Changing a minibinder against a DUF523 domain-containing protein

The target is a DUF523 domain-containing protein from Campylobacterales.

Target sequence: MKEKLLISACLMGDNVKYNGSNNKIDIEKLEKEYTLISFCPEVEGGLPIPRPPAEMVCDEPLKLINIEGKNVTKEFILGAKKAVMLAQQEGITKALLKAKSPSCGKGEIYDGTFLGVLREGDGVTVRLLEEIGVKVYNENNW

Starting binder sequence: QSLGQRLFDEKLSVVKEFMQRQAEIYRRGEMTEEDREELRSFLSRLQDLAQKIIGTGDYSLLDMRYIVWALREAEDALQ

Computed backbone of the complex, before any changes:
Amino acid sequence: MKEKLLISACLMGDNVKYNGSNNKIDIEKLEKEYTLISFCPEVEGGLPIPRPPAEMVCDEPLKLINIEGKNVTKEFILGAKKAVMLAQQEGITKALLKAKSPSCGKGEIYDGTFLGVLREGDGVTVRLLEEIGVKVYNENNW
Amino acid sequence: QSLGQRLFDEKLSVVKEFMQRQAEIYRRGEMTEEDREELRSFLSRLQDLAQKIIGTGDYSLLDMRYIVWALREAEDALQ
């Protein structure tokens, strides 16, 4: 039985990005080593496709705003909690999550200005997964 | 309801329509010339609305970021 890996659904080629596109990568090597468990925290948290893009405007208290000015923090938290529940249920200890995403980004995320500016920080799902010991990678460092 | 607010509401409607069409194009996995013409029409409509909104002086910084974002999305889709 291969080890299970949580992976952002857009990296698998699912059209779950805010604009309905994907971020598909070559998963052939990953499939040889892992059973891939696909997950999109934004969709699982109740956000539609398409949707206005969101950025994290405040770390504490946690606040995510979409470009329409709507608060979407609850949806991001719900999706992140579902990711944690899935990881615990499936015995997942590693995740491959989309870089820079307000949910899935590790180390760098957009700064809440909607101007393409990055800052240090972790997406909501990354924060919660790391709290339970899941090691997070992105498509650039796996 | 001010002129600026009415124009902003129209822009929101146009942006939402554009986003639905863009997502449908991505779902099909191909971009036809008819799709490109439709996207060019959205780009033109958004540019026109942006100019009218700017002319009123009745807008927020986030409103302008949304318009600029939508224009960039349409331009990128046409590349």

Every structure here is computed, and every effect on binding is judged from those predictions rather than measured.

Is changing Y to E at binder position 66 predicted to weaken or strengthen binding? In the starting design, our first reference, Y66 on helix 3 rests against target I67 and E68 and hydrogen bonds to E68.

Result: It weakens predicted binding greatly, and the mutant has no reliable placement on the target. Losing the ring probably costs packing, and the new negative charge may repel E68.

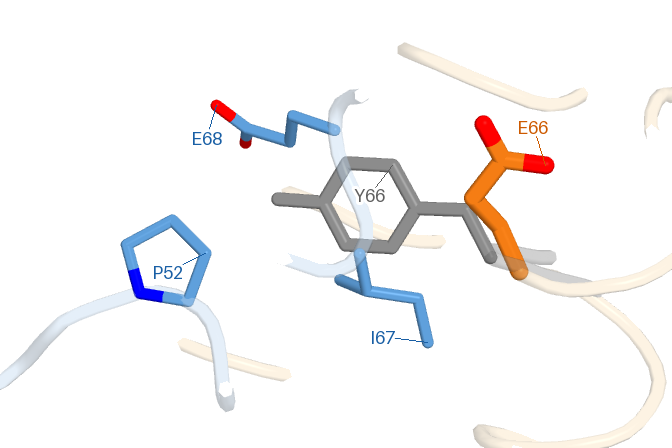
Y to E at binder position 66 near target P52, I67 and E68, with the old side chain gray, the new one orange and target residues blue. Only one of the repeated predictions is pictured each time, with dashes for its possible hydrogen bonds; only those that persist from model to model count as bonds in the text.

Does a mutant with Q to F at position 20, A to N at position 23 and Y to G at position 66 show higher predicted affinity? Q20 and A23, on helix 1, both lie against target P50, while Y66 covers target I67 and E68.

Result: No, it is sharply diminished, with no trustworthy pose. Glycine removes the tyrosine's packing and tends to destabilize helices, but any of the three changes could contribute.

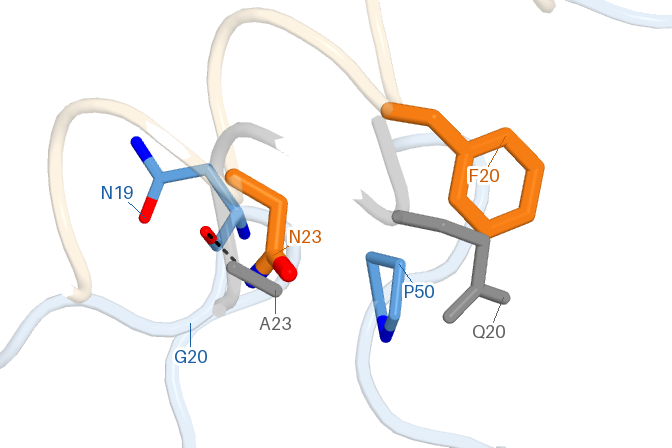
Q to F at position 20 and A to N at position 23, with target N19, G20 and P50.

Does Q to I at position 20 improve predicted binding, or is it a liability? Here the glutamine that leans on target P50 changes alone.

Result: Neither; it is about neutral. Isoleucine only grazes P50, which suggests that close contact from this position matters little.

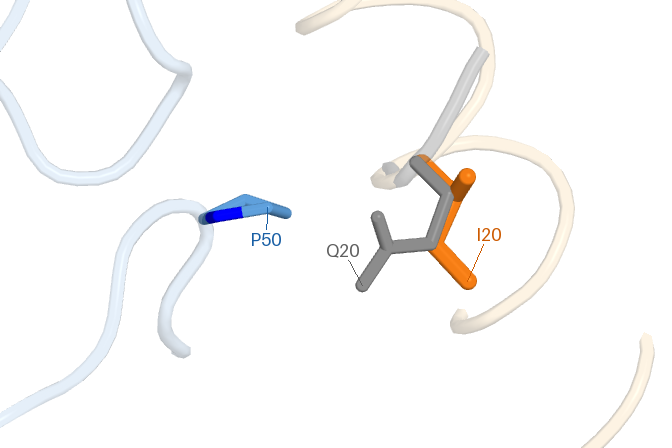
Q to I at position 20, with target P50.

How does Y to R at position 66 stack up against the reference? This replaces the ring lying on target I67 and E68 with a long, positive side chain.

Result: It falls behind in predicted binding. Arginine still touches both residues and hydrogen bonds to their backbone, but binder M19 loses target P52, and binder K16 is no longer near the like-charged target K70. A flexible chain may be a poor substitute for a flat ring, even with a charge that complements E68.

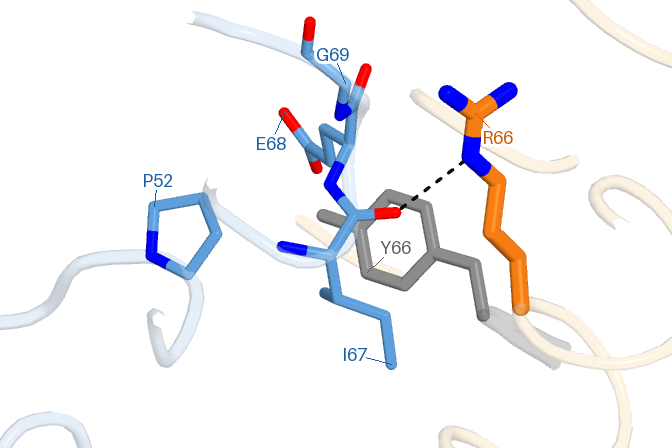
Y to R at position 66, with target P52, I67, E68 and G69.

Would M to K at position 19 make a stronger or a weaker candidate? Binder M19, on helix 1, nestles against target P50, R51 and P52.

Result: Much weaker, the prediction suggests, with no convincing pose. Lysine probably pays for bringing a charge against nonpolar proline rings and close to R51.

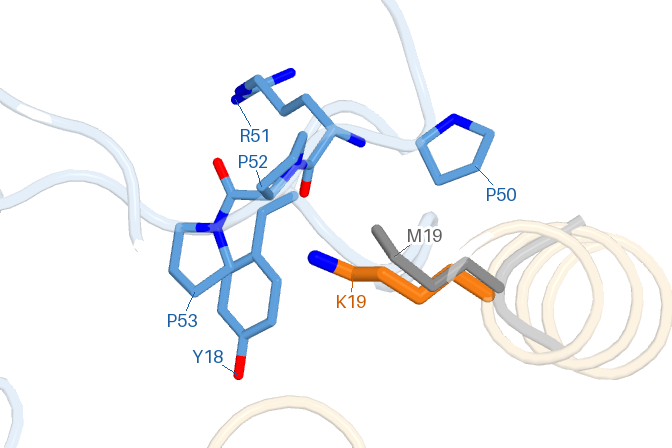
M to K at position 19, overlaid on the earlier design's pose, with target Y18, P50, R51, P52 and P53.

Were the binder to carry M to I at position 19, how would it fare? The side chain facing target P50, R51 and P52 stays nonpolar but becomes branched.

Result: Likely far worse than the reference, again without a dependable pose. Being hydrophobic is apparently not enough, and the site may need methionine's reach and flexibility.

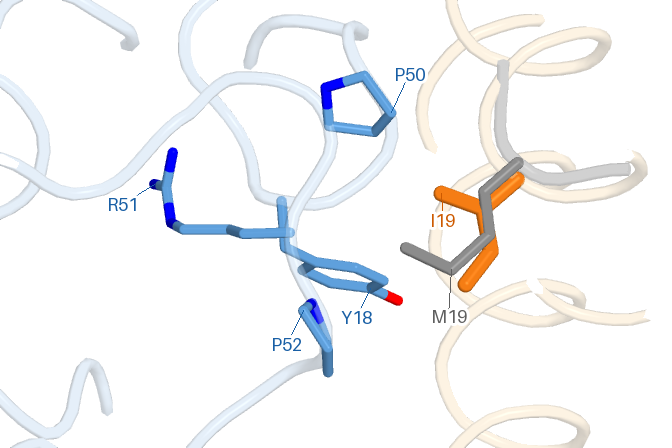
M to I at position 19, overlaid on the earlier design's pose, with target Y18, P50, R51 and P52.

Is L to K at position 12 expected to weaken or strengthen binding? Binder L12, on helix 1, just brushes target E68.

Result: It strengthens predicted binding, and this mutant becomes the reference. K12 makes no lasting target contact. Binder M19 shifts from target R51 and P52 toward Y18, and binder K16 no longer sits near target K70. Relief of that repulsion, or a distant attraction between K12 and E68, could help, though neither is established.

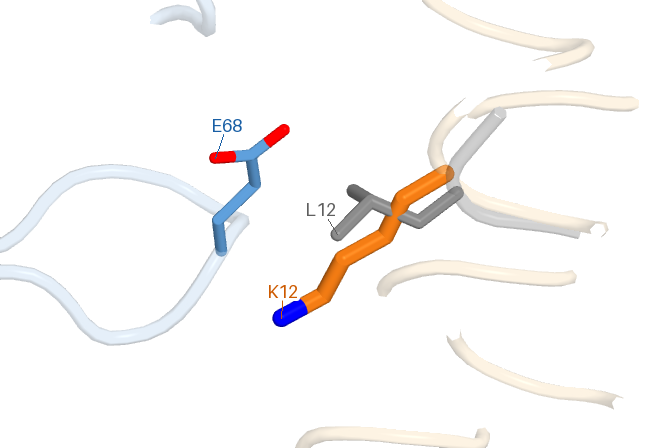
L to K at position 12, with target E68.

Does Q to L at position 47 enhance predicted affinity? Binder Q47 sits on helix 2 and has no consistent contact with the target.

Result: No, it is greatly diminished, and the complex cannot be modelled with confidence. The contacts do not explain this; an effect on the binder's own structure is one possibility.

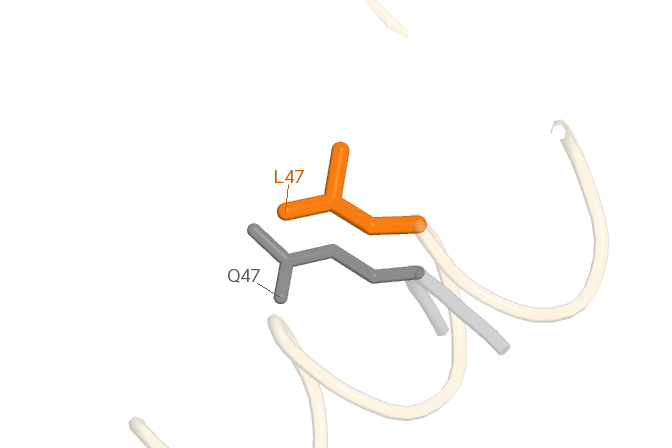
Q to L at position 47, with no target residue close enough to draw.

Is I to L at position 54 a predicted improvement or a liability? Binder I54, also on helix 2, stays clear of the target.

Result: Neither; it is roughly neutral, so I54 stays. Leucine does not engage the target either, and the binder seems to tolerate a similar nonpolar side chain here.

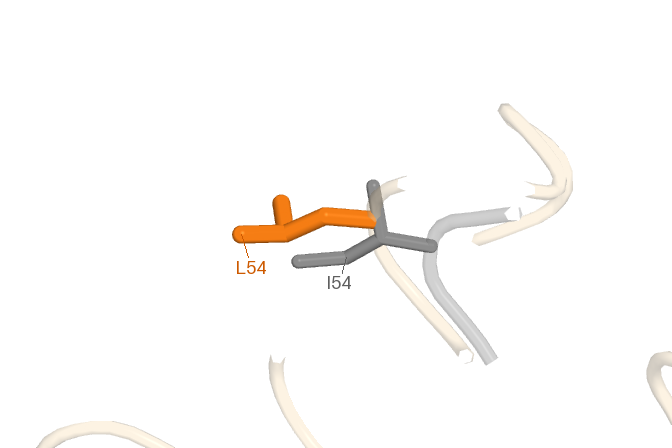
I to L at position 54, with no target residue close enough to draw.

How does Q to R at position 51 compare with the reference? Binder Q51 is another helix 2 residue without a regular partner on the target.

Result: Roughly level in predicted binding, so Q51 stays. The arginine finds no partner either, and its charge is probably too remote to matter.

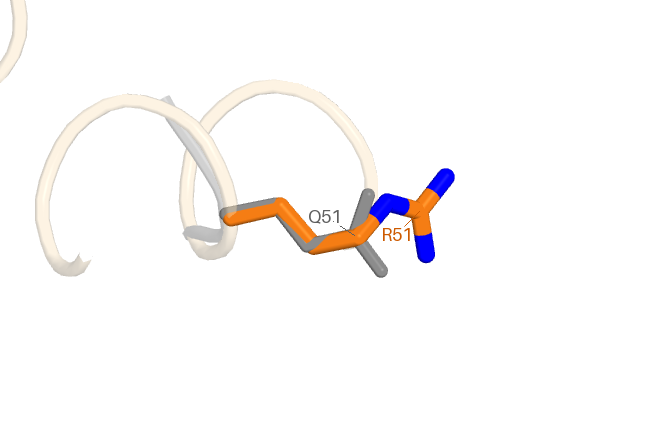
Q to R at position 51, with no target residue close enough to draw.

Would M to Q at position 19, Y to K at position 26 and D to E at position 63 together make a stronger or a weaker candidate? M19 now touches target Y18 and P50, Y26 on helix 1 lies over target N19, G20 and S21, and D63 on helix 3 has no stable target contact.

Result: Weaker, by the prediction. Q19 keeps P50 and hydrogen bonds to the backbone of target R51, but gives up Y18. K26 touches the same loop as the tyrosine, and E63 stays out of contact. Binder L62 gains packing on target F114, while hydrogen bonds from binder Y66 to target E68 and binder E73 to target N19 disappear. Poorer nonpolar packing at 19 or 26 is plausible, but no single change can be blamed.

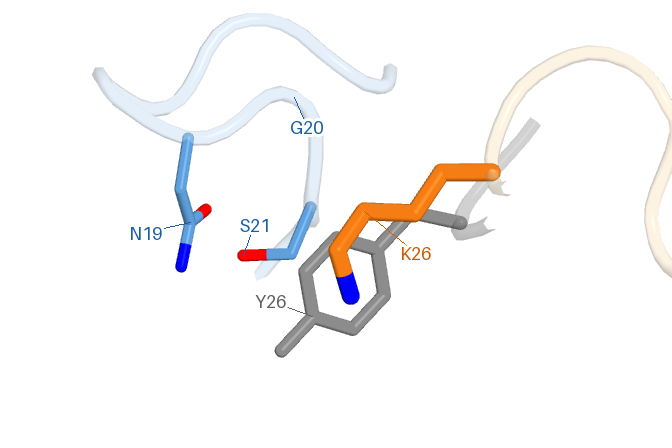
Y to K at position 26, with target N19, G20 and S21.

How would the binder fare with Y to L at position 66? The tyrosine still packs against target I67 and E68, with a hydrogen bond to the latter.

Result: Likely worse than the reference. Leucine reaches only E68 and cannot form that bond. Binder R65 picks up target I67, binder M19 slides from target Y18 back to R51 and P52, and binder Q20 leaves target P50. With glutamate and arginine also predicted to do worse, the broad aromatic ring looks like the useful feature.

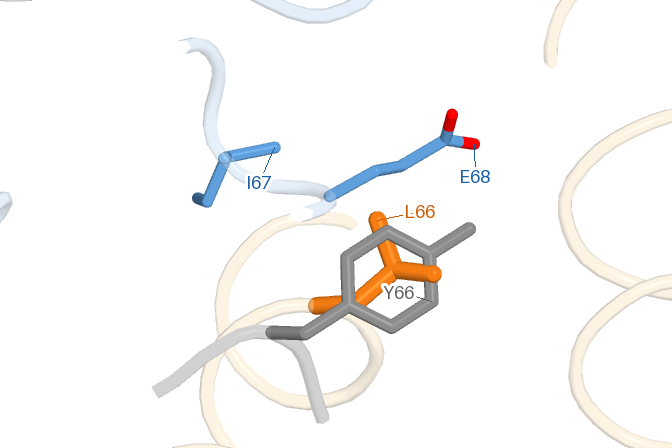
Y to L at position 66, with target I67 and E68.

Are G to A at position 4, K to F at position 11 and A to V at position 23 together predicted to weaken or strengthen binding? All are on helix 1, where only A23 of the three keeps a target contact, with P50.

Result: They strengthen predicted binding, and all three enter the reference. V23 still meets P50, while A4 and F11 stay off the target. Binder R65 gains packing on target F114, although the hydrogen bonds from binder Y66 to target E68 and binder E73 to target N19 are lost. Alanine favors helices more than glycine does, but this mutant cannot assign the credit.

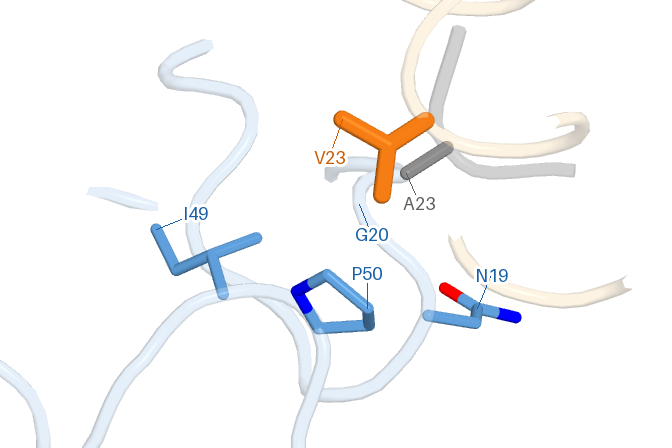
A to V at position 23, with target N19, G20, I49 and P50.

On this new reference, does Q to L at position 47 raise predicted affinity? The glutamine on helix 2 still makes no sustained target contact.

Result: No, it is again greatly diminished. Leucine makes no such contact either, so the interface offers no explanation, but the penalty now appears in two backgrounds.

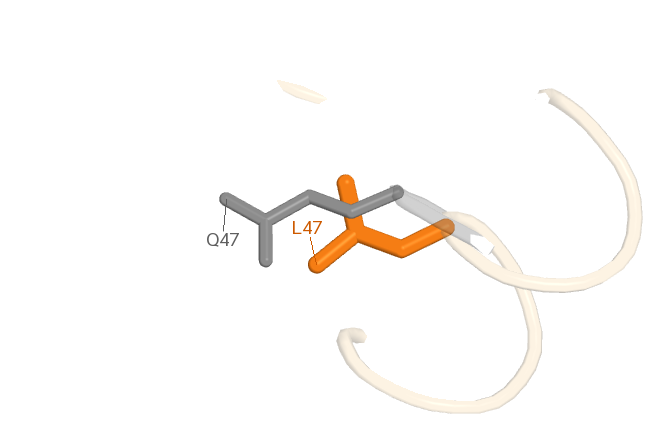
Q to L at position 47, with no target residue near enough to show.

Do M to F at position 19, Q to E at position 20 and E to D at position 73 improve predicted binding, or are they a liability? M19 lies against target Y18, N19 and P50, Q20 skims P50, and E73 on helix 3 both packs against and hydrogen bonds to Y18.

Result: They are a severe liability, leaving no credible modelled pose. Phenylalanine may be too bulky and aspartate too short to reach Y18, though the three effects cannot be separated.

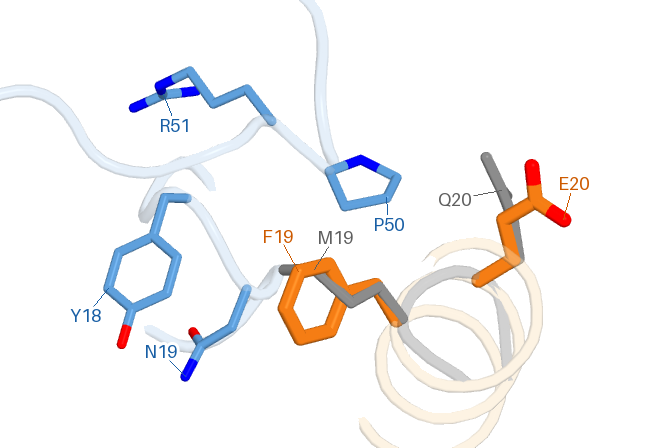
M to F at position 19 and Q to E at position 20, overlaid on the earlier design's pose, with target Y18, N19, P50 and R51.

How does R to Q at position 65 stack up? Binder R65, on helix 3, rests on target F114.

Result: Behind the reference in predicted binding. Glutamine hydrogen bonds to the backbone of target T113 but loses F114. Arginine's long chain and flat, positive tip suit an aromatic ring, and that contact is probably worth more than the new bond.

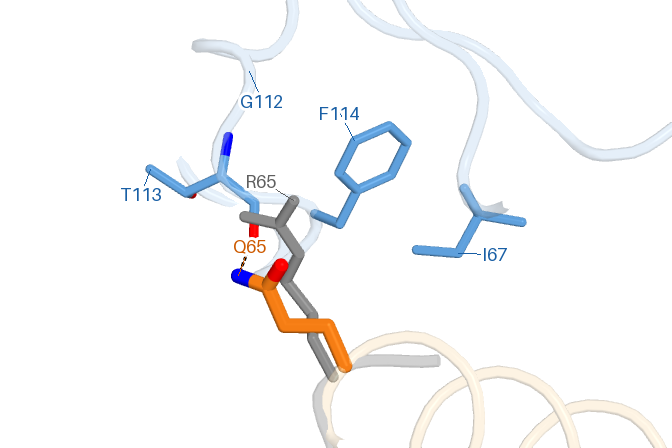
R to Q at position 65, with target I67, G112, T113 and F114.

Would V to A at position 23 give a stronger or a weaker candidate? This restores the starting residue where valine touches target P50, and keeps A4 and F11.

Result: Stronger, the prediction says, and it becomes the reference. Alanine still contacts P50, and may fit the space or the helix better than branched valine. The earlier gain therefore seems to come from A4, F11 or both.

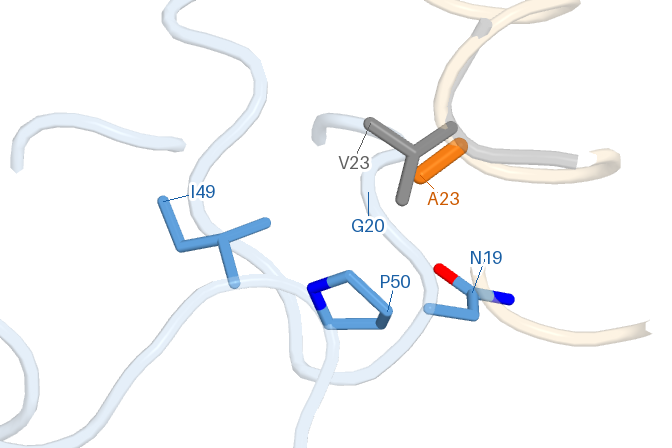
V to A at position 23, with target N19, G20, I49 and P50.

Were the binder to carry Q to H at position 22, how would it fare? Binder Q22, on helix 1, makes only glancing contact with target N19.

Result: Likely worse than the reference. Histidine packs against N19 and hydrogen bonds to its backbone, but binder Y26 loses its own contact with N19. The new interaction may displace a more useful one.

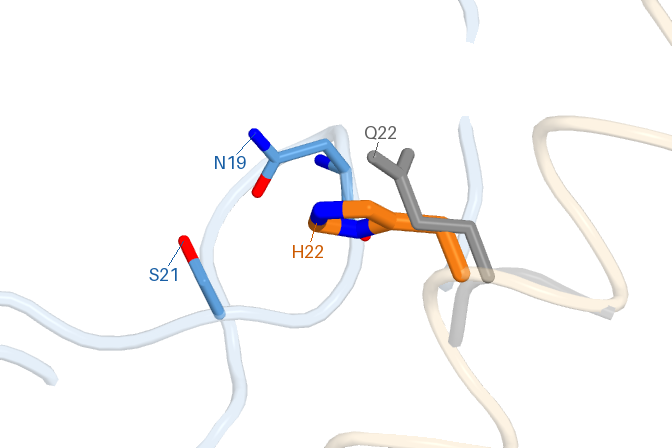
Q to H at position 22, with target N19 and S21.

The best design overall carries G to A at position 4, K to F at position 11 and L to K at position 12. Its predicted binding is far better than the start's, and its interface is modelled with confidence, although none of these three residues makes a steady target contact.

Final binder sequence: QSLAQRLFDEFKSVVKEFMQRQAEIYRRGEMTEEDREELRSFLSRLQDLAQKIIGTGDYSLLDMRYIVWALREAEDALQ

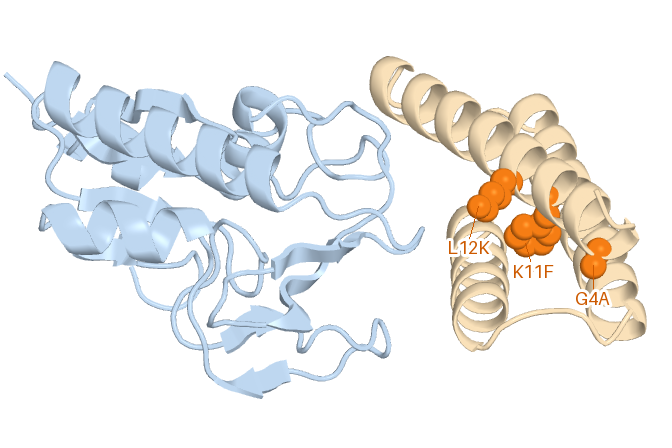
The whole final complex, with the target pale blue, the binder pale orange and the side chains that differ from the start as orange spheres.

The predictions favor a binder that lays helices 1 and 3 across the target's loops. On helix 1, they prefer flexible, nonpolar M19 against target Y18, N19 and P50, and small A23 against P50, while position 20 accepts glutamine or isoleucine. Y26 covers target N19, G20 and S21, with a backbone hydrogen bond to N15. On helix 3, they favor long R65 against target I67 and F114, and aromatic Y66 against I67 and E68. W69 lies on target P53 and I67, and E73 hydrogen bonds to target Y18. W69 is never varied, and Y26 and E73 change only in combinations, so their needs are less certain.

The predictions argue against lysine or isoleucine at 19, histidine at 22, valine at 23, glutamine at 65, nonaromatic replacements at 66 and leucine at 47, even though that position is off the interface. They favor preserving the existing packing over trading it for new hydrogen bonds, and keeping K12 and the A4 and F11 pair early in helix 1.